# Nanobody design against an Acrobeloides nanus HMG box protein

The target is an HMG box domain-containing protein from Acrobeloides nanus.

Target sequence, possibly one domain of the protein: MVRVKFVATNKNDSSTPGTSQLKLISKKPLPPKGAYKYWYDEHYKENFQHAQMIRKTKDNWDAYFAKRCQHLYERLKPEEKAKYKKLAEDDMARFLKEHAAFQKEQEQKEQDITNTEKNE

Starting nanobody, numbered sequentially rather than by an antibody scheme: QVKLEESGGGLVQAGGSLRLSCAASGSISSIYTMGWFRQAPGKEREFVADITTKYDTTYYADSVKGRFTIYRDNYKNTVYLQMNSLKPEDTAVYYCNAFVPRQGKLYWGQGTQVTVSS

Predicted starting complex, target first:
């Protein structure tokens, strides 16, 4: 999960209280999370616990669990999927904003490097 | 606590049909999934089908897919297993179960015998 961190100023000026801390910017925003992944994560604990009780240590456990969860999600009614589709739409909006900010920050860093090389 | 009472087993000819019932009572609001397992003589108990109580989504073992249908009565917390195109290989004791995640527990019924003659 990507966290927006405090943005540091270009100065170590202490004249403005509470503005000197830099938000840590991760290098890339996390990919958008899809509707199935939202449903999967919400129900993971119960689905995993149940699956372990009914199909303990069997060959192809990972394939079985993935197939079961995908099947259960696909069989949801449209109204039951709507919550997860909305969550996915909201996260796509988050991703697009963060990606644009990340690209702008990369452009500024390249400009700063270029300026430093010229001012030697 | 959850109690499960099965019914509907019996003797049927190959190609025939039966419907099993499983009525849940007790602390039934905690049930996440109800389903069926079966055990043939000399074999391990095997999964047949289950249904979630929140979404009524179903899942079937490959050996019964297309022949068996699991569904619930919305009013009685009763699960049904409609078994069509029965084969001698379907002969087993059929057990209802209910999973309660808060307790980490799988409850079982007493079993009902299904015998399919050739």
């Amino acid at each position: 999960m990507v966290r927006v961190k405090f943005v540091a100023t270009n100065k170590n000026d202490s004249s403005t209280p509470g503005t000197s801390q830099l938000k840590l910017i991760s290098k890339k925003p996390l990919p958008p999370k899809g509707a199935y992944k939202y449903w999967y994560d919400e129900h993971y604990k119960e689905n995993f616990q149940h699956a372990q009780m009914i199909r303990k240590t069997k060959d192809n456990w990972d394939a079985y669990f993935a197939k079961r969860c995908q099947h259960l999600y696909e069989r949801l009614k449209p109204e039951e999927k709507a919550k997860y589709k909305k969550l996915a739409e909201d996260d796509m909006a988050r991703f697009l904003k963060e990606h644009a900010a990340f690209q702008k920050e990369q452009e500024q860093k390249e400009q700063d490097i270029t300026n430093t090389e010229k001012n030697e | 606590q959850v109690k499960l009472e099965e019914s509907g087993g019996g003797l049927v000819q190959a190609g025939g049909s039966l419907r099993l019932s499983c009525a849940a009572s007790g602390s039934i609001s905690s049930i996440y999934t109800m389903g069926w397992f079966r055990q043939a003589p000399g074999k391990e108990r095997e999964f047949v089908a289950d249904i979630t109580t929140k979404y009524d989504t179903t899942y079937y073992a490959d050996s019964v897919k297309g022949r068996f249908t699991i569904y619930r009565d919305n009013y009685k917390n009763t699960v049904y297993l409609q078994m069509n195109s029965l084969k001698p290989e379907d002969t087993a004791v059929y057990y209802c179960n209910a999973f309660v995640p808060r307790q980490g527990k799988l409850y079982w019924g007493q079993g009902t015998q299904v015998t399919v003659s050739s």

Nothing here has been tested at the bench, and all structures and effects on binding are computed predictions.

1. Y55N is predicted to be very harmful. In the starting design, Y55 in the binder's CDR2 lies against target H43, L76 and E80 and hydrogen-bonds to target H43 and Y84. With asparagine there, the binder cannot be placed reliably. Asparagine can still form hydrogen bonds, but it probably lacks the reach and broad ring surface needed to span these residues. The starting design remains the running best.

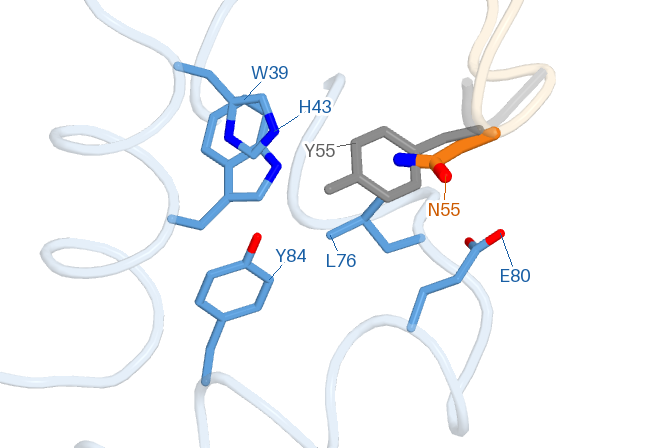
Y55N laid onto the earlier pose near target W39, H43, L76, E80 and Y84, with the old side chain gray, the new one orange and target residues blue. Each close-up shows one of several predicted models, with close polar atoms joined by dashes; the text goes by what most predictions agree on, which may be fewer bonds.

2. T57D is predicted to do serious harm. T57, also in CDR2, rests against target R75 and L76, and the variant has no dependable binding pose. An aspartate might seem a natural partner for the arginine, but it also puts a charge beside the leucine, where shedding water is likely to be costly. T57 stays.

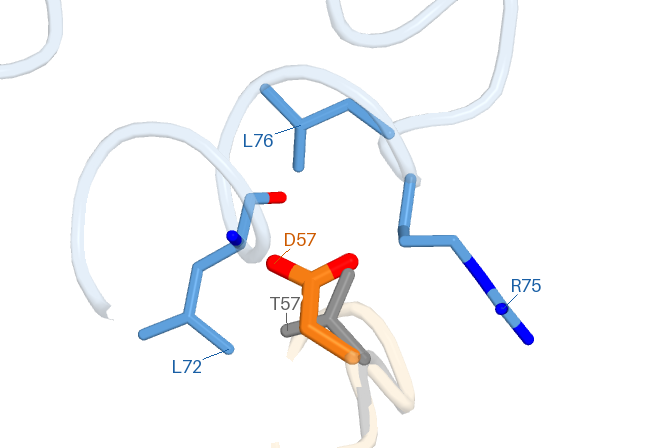
T57D laid onto the earlier pose, beside target L72, R75 and L76.

3. T33I is predicted to be helpful. This CDR1 position contacts target H50 both before and after the mutation. Isoleucine keeps threonine's branched shape while offering a larger, wholly nonpolar surface, which may fit the histidine ring better. Elsewhere, binder Y32 gains packing against target N47, and binder K54 forms a salt bridge with target E42. The variant becomes the running best.

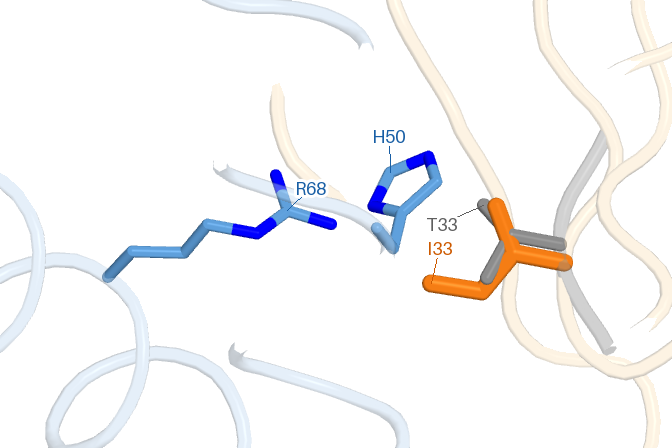
T33I with target H50 and R68.

4. For T57R, the prediction is severe harm. The threonine's contacts with target R75 and L76 give way to a complex too uncertain to interpret. Arginine is long and would bring a positive charge close to R75. Since aspartate also fares badly, the simplest inference is that this site disfavors charge of either sign. The running best keeps T57.

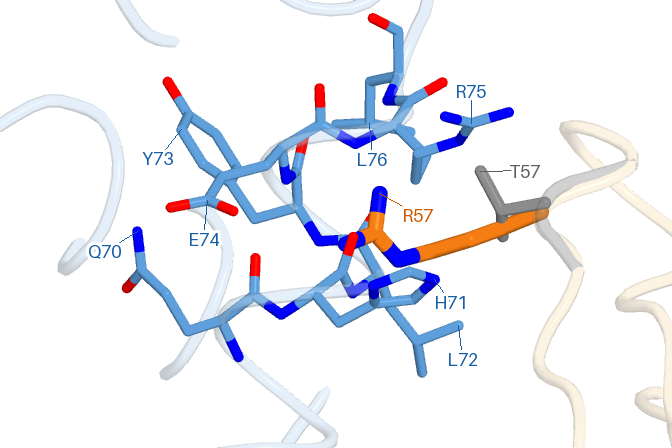
T57R laid onto the earlier pose, along target residues Q70 to L76.

5. Y55F/Y59N is predicted to be very harmful. Phenylalanine keeps the ring at binder position 55 but lacks the hydroxyl for hydrogen bonding near target H43. Asparagine removes the ring of Y59, a CDR2 residue that lies against target R68 and H71. No reliable pose emerges, and either loss, or both, could be responsible. Neither mutation is kept.

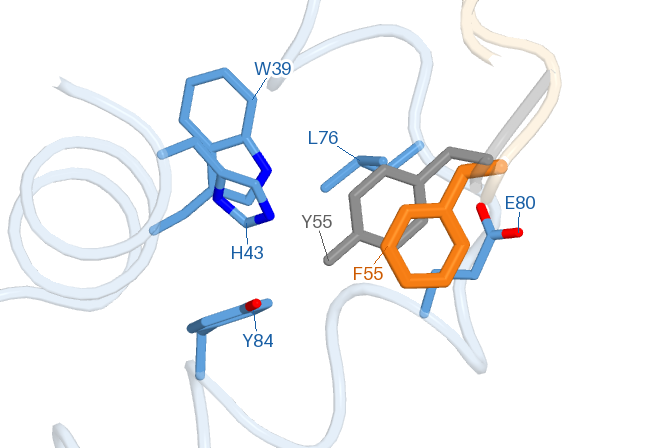
Y55F, from Y55F/Y59N, laid onto the earlier pose near target W39, H43, L76, E80 and Y84.

6. Y55F/F99L is also predicted to cause major harm. F99 in the binder's CDR3 covers target Q49, H50 and M53, and leucine offers a smaller surface with no flat ring. Again the binder's placement is uncertain. The Y55F shared by this variant and the previous one raises the suspicion that position 55 needs a hydrogen-bonding group, but it is never tested alone. Both mutations are dropped.

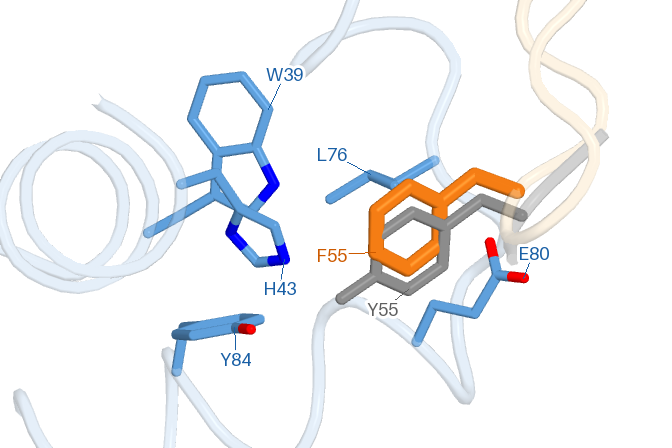
Y55F, from Y55F/F99L, with target W39, H43, L76, E80 and Y84.

7. The predicted effect of Y32R is strongly harmful. Y32 in CDR1 lies against target E46 and N47 and hydrogen-bonds to N47. Arginine stays in contact with E46 and forms a salt bridge to it, but gives up N47. Binder T57 gains contact with target L72, while binder Y55 loses its hydrogen bond to target H43. The new charge pair apparently cannot replace the tyrosine's fit, so Y32 is retained.

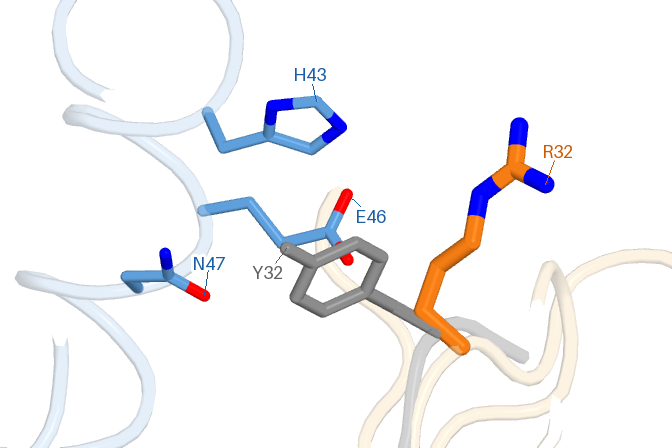
Y32R with target H43, E46 and N47.

8. P101M is predicted to be very harmful. P101 in CDR3 sits against target E46, and the methionine variant has no trustworthy pose. Proline restricts the backbone and presents a compact surface, so a long, flexible replacement may loosen the loop that also carries binder F99, or simply crowd the target helix. The proline stays.

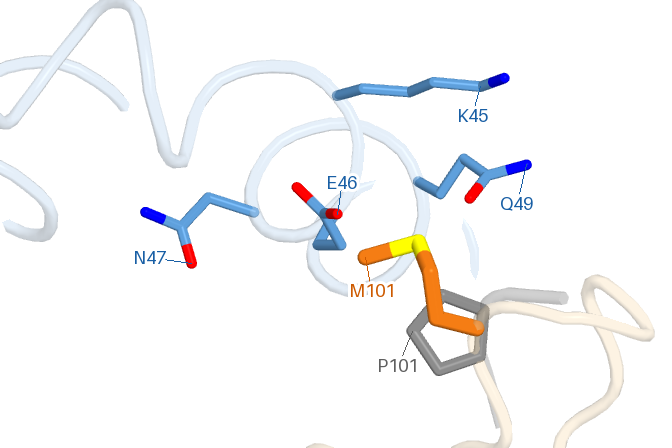
P101M laid onto the earlier pose, near target K45, E46, N47 and Q49.

9. Y59F is predicted to do substantial harm. It removes only the hydroxyl from the ring that contacts target R68 and H71, yet the binder can no longer be placed with any certainty. Y59 shows no hydrogen bond to the target, so the contacts do not explain the size of the effect. This sensitivity suggests that Y59N could have been enough to cause the result in variant 5. Y59 is kept.

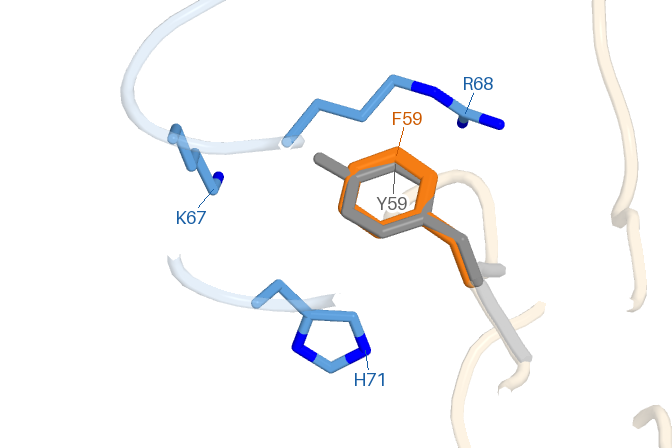
Y59F with target K67, R68 and H71.

10. I33R is predicted to be highly harmful. The isoleucine's contact with target H50 is exchanged for a long, charged side chain, and no dependable pose results. Target R68 is nearby, so both crowding and charge repulsion are plausible. Taken with T33I, this suggests a preference for a compact nonpolar residue. The running best retains I33.

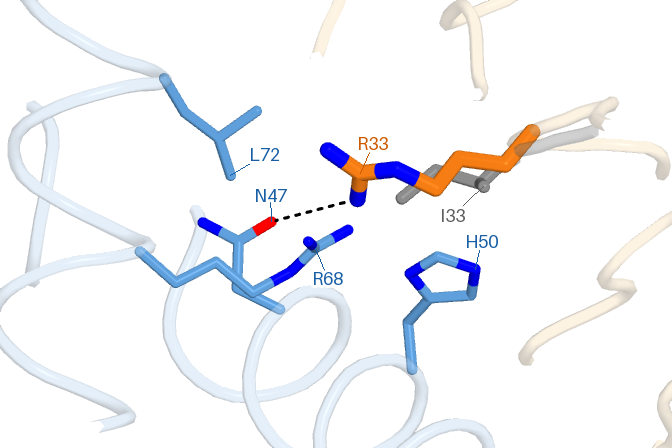
I33R with target N47, H50, R68 and L72.

11. G104N is predicted to be helpful. This CDR3 position only grazes target Q49 and M53, whether it holds glycine or asparagine. Binder Y32 meanwhile loses its packing against target N47, though it keeps the hydrogen bond. The contacts do not account for the gain, which might come from a less flexible loop once the glycine is replaced. The running best now carries T33I/G104N.

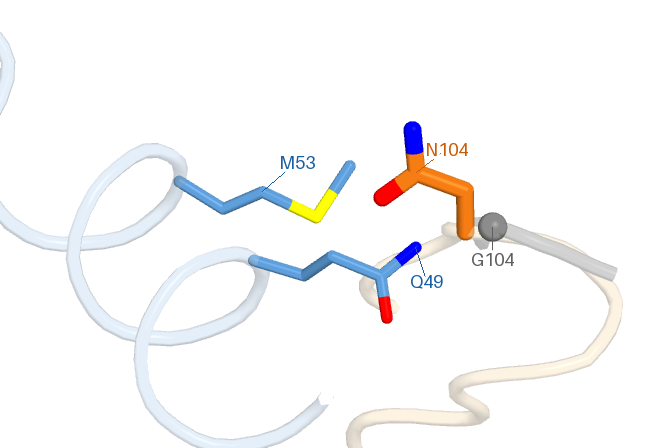
G104N with target Q49 and M53.

12. K105R is predicted to be harmless, with no clear benefit. Lysine and arginine at this CDR3 position each make only glancing contact with target M53. Exchanging one long, positive side chain for another at the edge of the interface seems to matter little. The running best keeps K105.

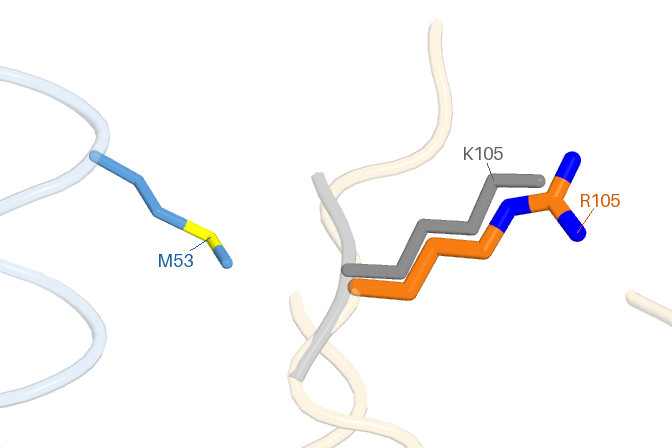
K105R with target M53.

13. The prediction for Y55W/T57I is a helpful effect. At binder position 55, tryptophan keeps the tyrosine's contacts with target H43, L76 and E80, extends to target W39, and hydrogen-bonds to E80 instead of H43. Binder I57 keeps target R75 and L76 and adds L72. A larger ring that can still donate a hydrogen bond, next to a nonpolar branch that meets the leucines, plausibly fills this surface better, but the two contributions cannot be separated. Binder F99 also gains contact with target E46, while the salt bridge from binder K54 to target E42 disappears. Both mutations join the running best.

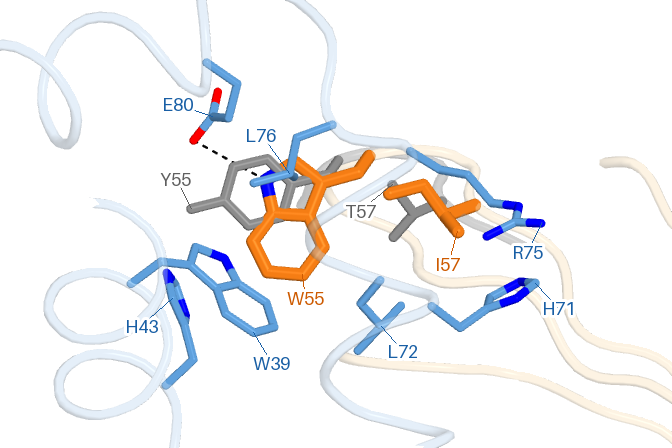
Y55W/T57I with target W39, H43, H71, L72, R75, L76 and E80.

14. Y32A is predicted to be very harmful. Alanine only brushes target E46 and cannot make the tyrosine's hydrogen bond to target N47. The changes spread further: binder W55 loses target W39 and H43 and picks up K77, and binder F99 loses target E46. As with Y32R, removing the tyrosine disturbs position 55, which suggests that Y32 helps seat the neighboring loops on the target. Y32 stays.

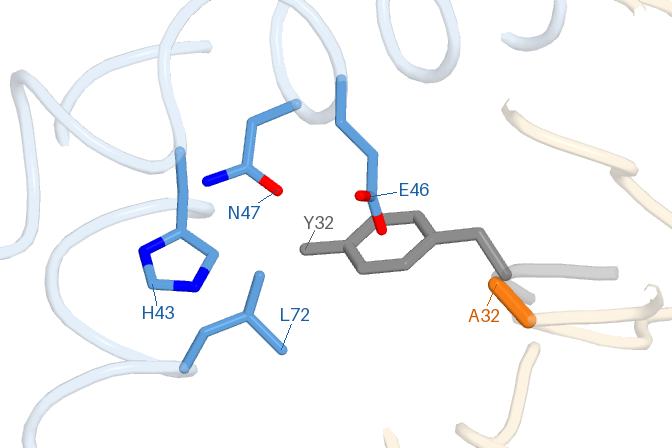
Y32A with target H43, E46, N47 and L72.

15. D50M is predicted to cause severe harm. D50 in CDR2 forms a salt bridge with target R68, which methionine cannot do. The binder adopts a different pose, with M50 against target F95. That contact belongs to another arrangement altogether, and the shift suggests that the salt bridge helps fix the binder's position. The aspartate is retained.

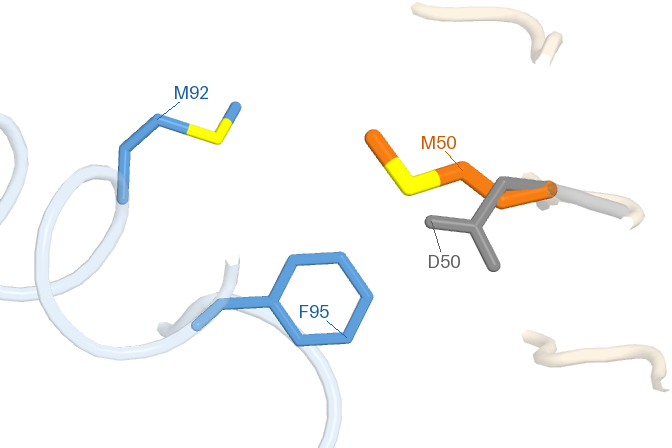
D50M near target M92 and F95, with the earlier binder laid onto the variant's pose.

16. The predicted effect of K54Y is very harmful. In the running best, K54 in CDR2 makes only slight contact with target H43, and the tyrosine has no consistent partner on the target. So small a change in contacts leaves the result unexplained. The lysine may help through general attraction to the acidic target residues nearby, or by supporting the loop beside binder W55. K54 stays.

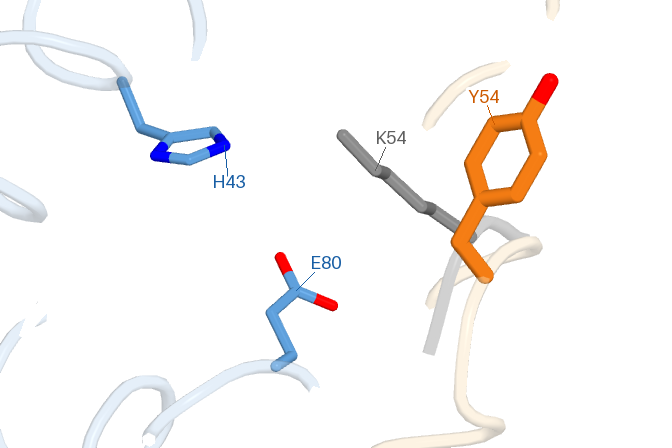
K54Y with target H43 and E80.

17. I28T is predicted to be harmless. Neither side chain at this CDR1 position makes lasting contact with the target, which fits the lack of any appreciable change. With no advantage to the threonine, the running best keeps I28.

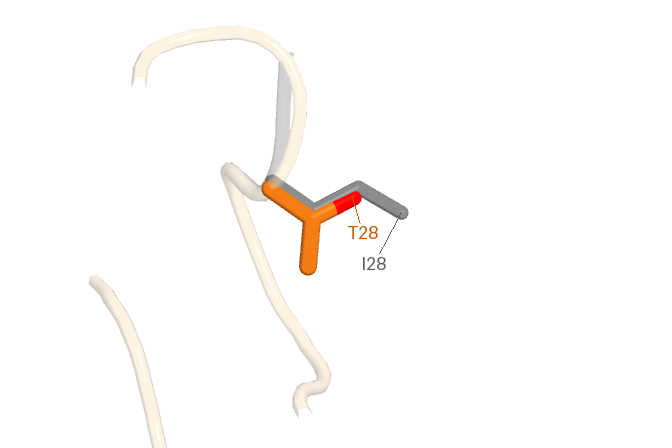
I28T, with no target residue close enough to be drawn.

18. I57R/N104S is predicted to be very harmful. In the running best, I57 lies against target L72, R75 and L76, and N104 now rests against target Q49. The variant has no reliable pose. Arginine at position 57 is the likelier cause, since T57R alone gives a similar result, but a contribution from the shorter serine cannot be excluded. Neither mutation is kept.

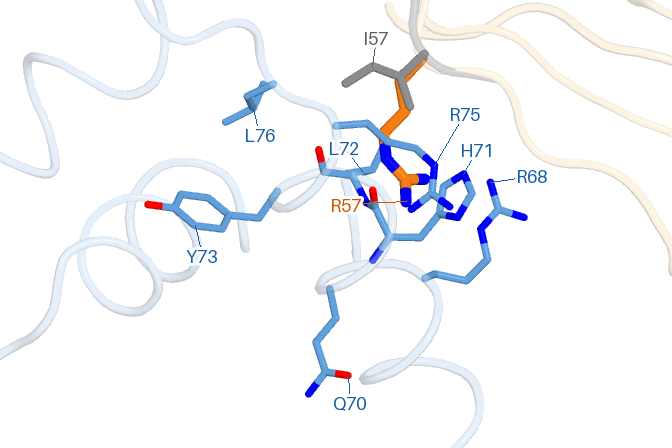
I57R, from I57R/N104S, laid onto the earlier pose near target R68, H71, L72, R75 and L76.

The best design overall is variant 13, which carries T33I/Y55W/T57I/G104N. It is predicted to be far better than the starting nanobody, and its interface is modelled with confidence.

Final sequence: QVKLEESGGGLVQAGGSLRLSCAASGSISSIYIMGWFRQAPGKEREFVADITTKWDITYYADSVKGRFTIYRDNYKNTVYLQMNSLKPEDTAVYYCNAFVPRQNKLYWGQGTQVTVSS

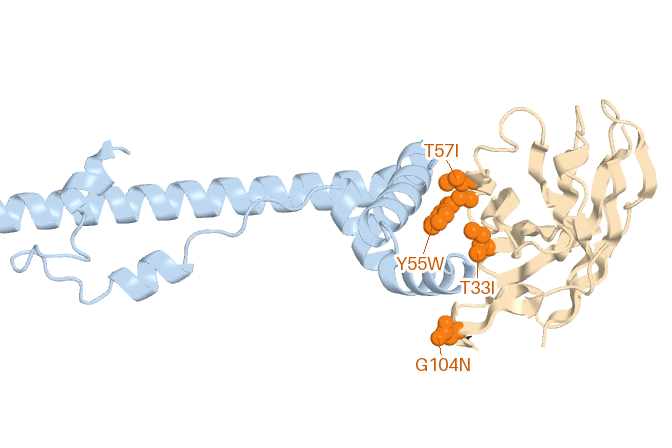
The final complex, with the target pale blue, the binder pale orange and the side chains that differ from the start shown as orange spheres.

The predictions favor a binder that covers the target's helical surfaces from W39 to I54 and from R68 to R75, continuing to the loop residue L76 and to E80. In CDR2, they favor a large aromatic residue that can hydrogen-bond at position 55 and an uncharged, branched residue at 57. The best combination is W55, against target W39, H43, L76 and E80, with I57, against target L72, R75 and L76. The same loop should keep D50 for its salt bridge to target R68, and Y59, hydroxyl included, against target R68 and H71.

In CDR1, the preferred residues are Y32, which contacts target E46 and hydrogen-bonds to N47, and a compact nonpolar I33 against target H50. In CDR3, the predictions favor P101 against target E46 and asparagine over glycine at 104, near target Q49. Binder F99 spans target E46, Q49, H50 and M53, although it is never mutated alone. The final interface also includes binder F37 and F47 against target I54, binder L106 against target M53, and a backbone hydrogen bond from binder T58 to target H71, all at positions left untested.

The changes predicted to be costly are charge at binder position 57, arginine at 33, a small polar residue at 55, and the tested replacements of Y32, D50, K54, Y59 and P101. An opposite charge on the target is not enough to justify a mutation, as Y32R and T57D show. Sparse contact does not guarantee freedom either: the predictions tolerate I28T and K105R but strongly disfavor K54Y.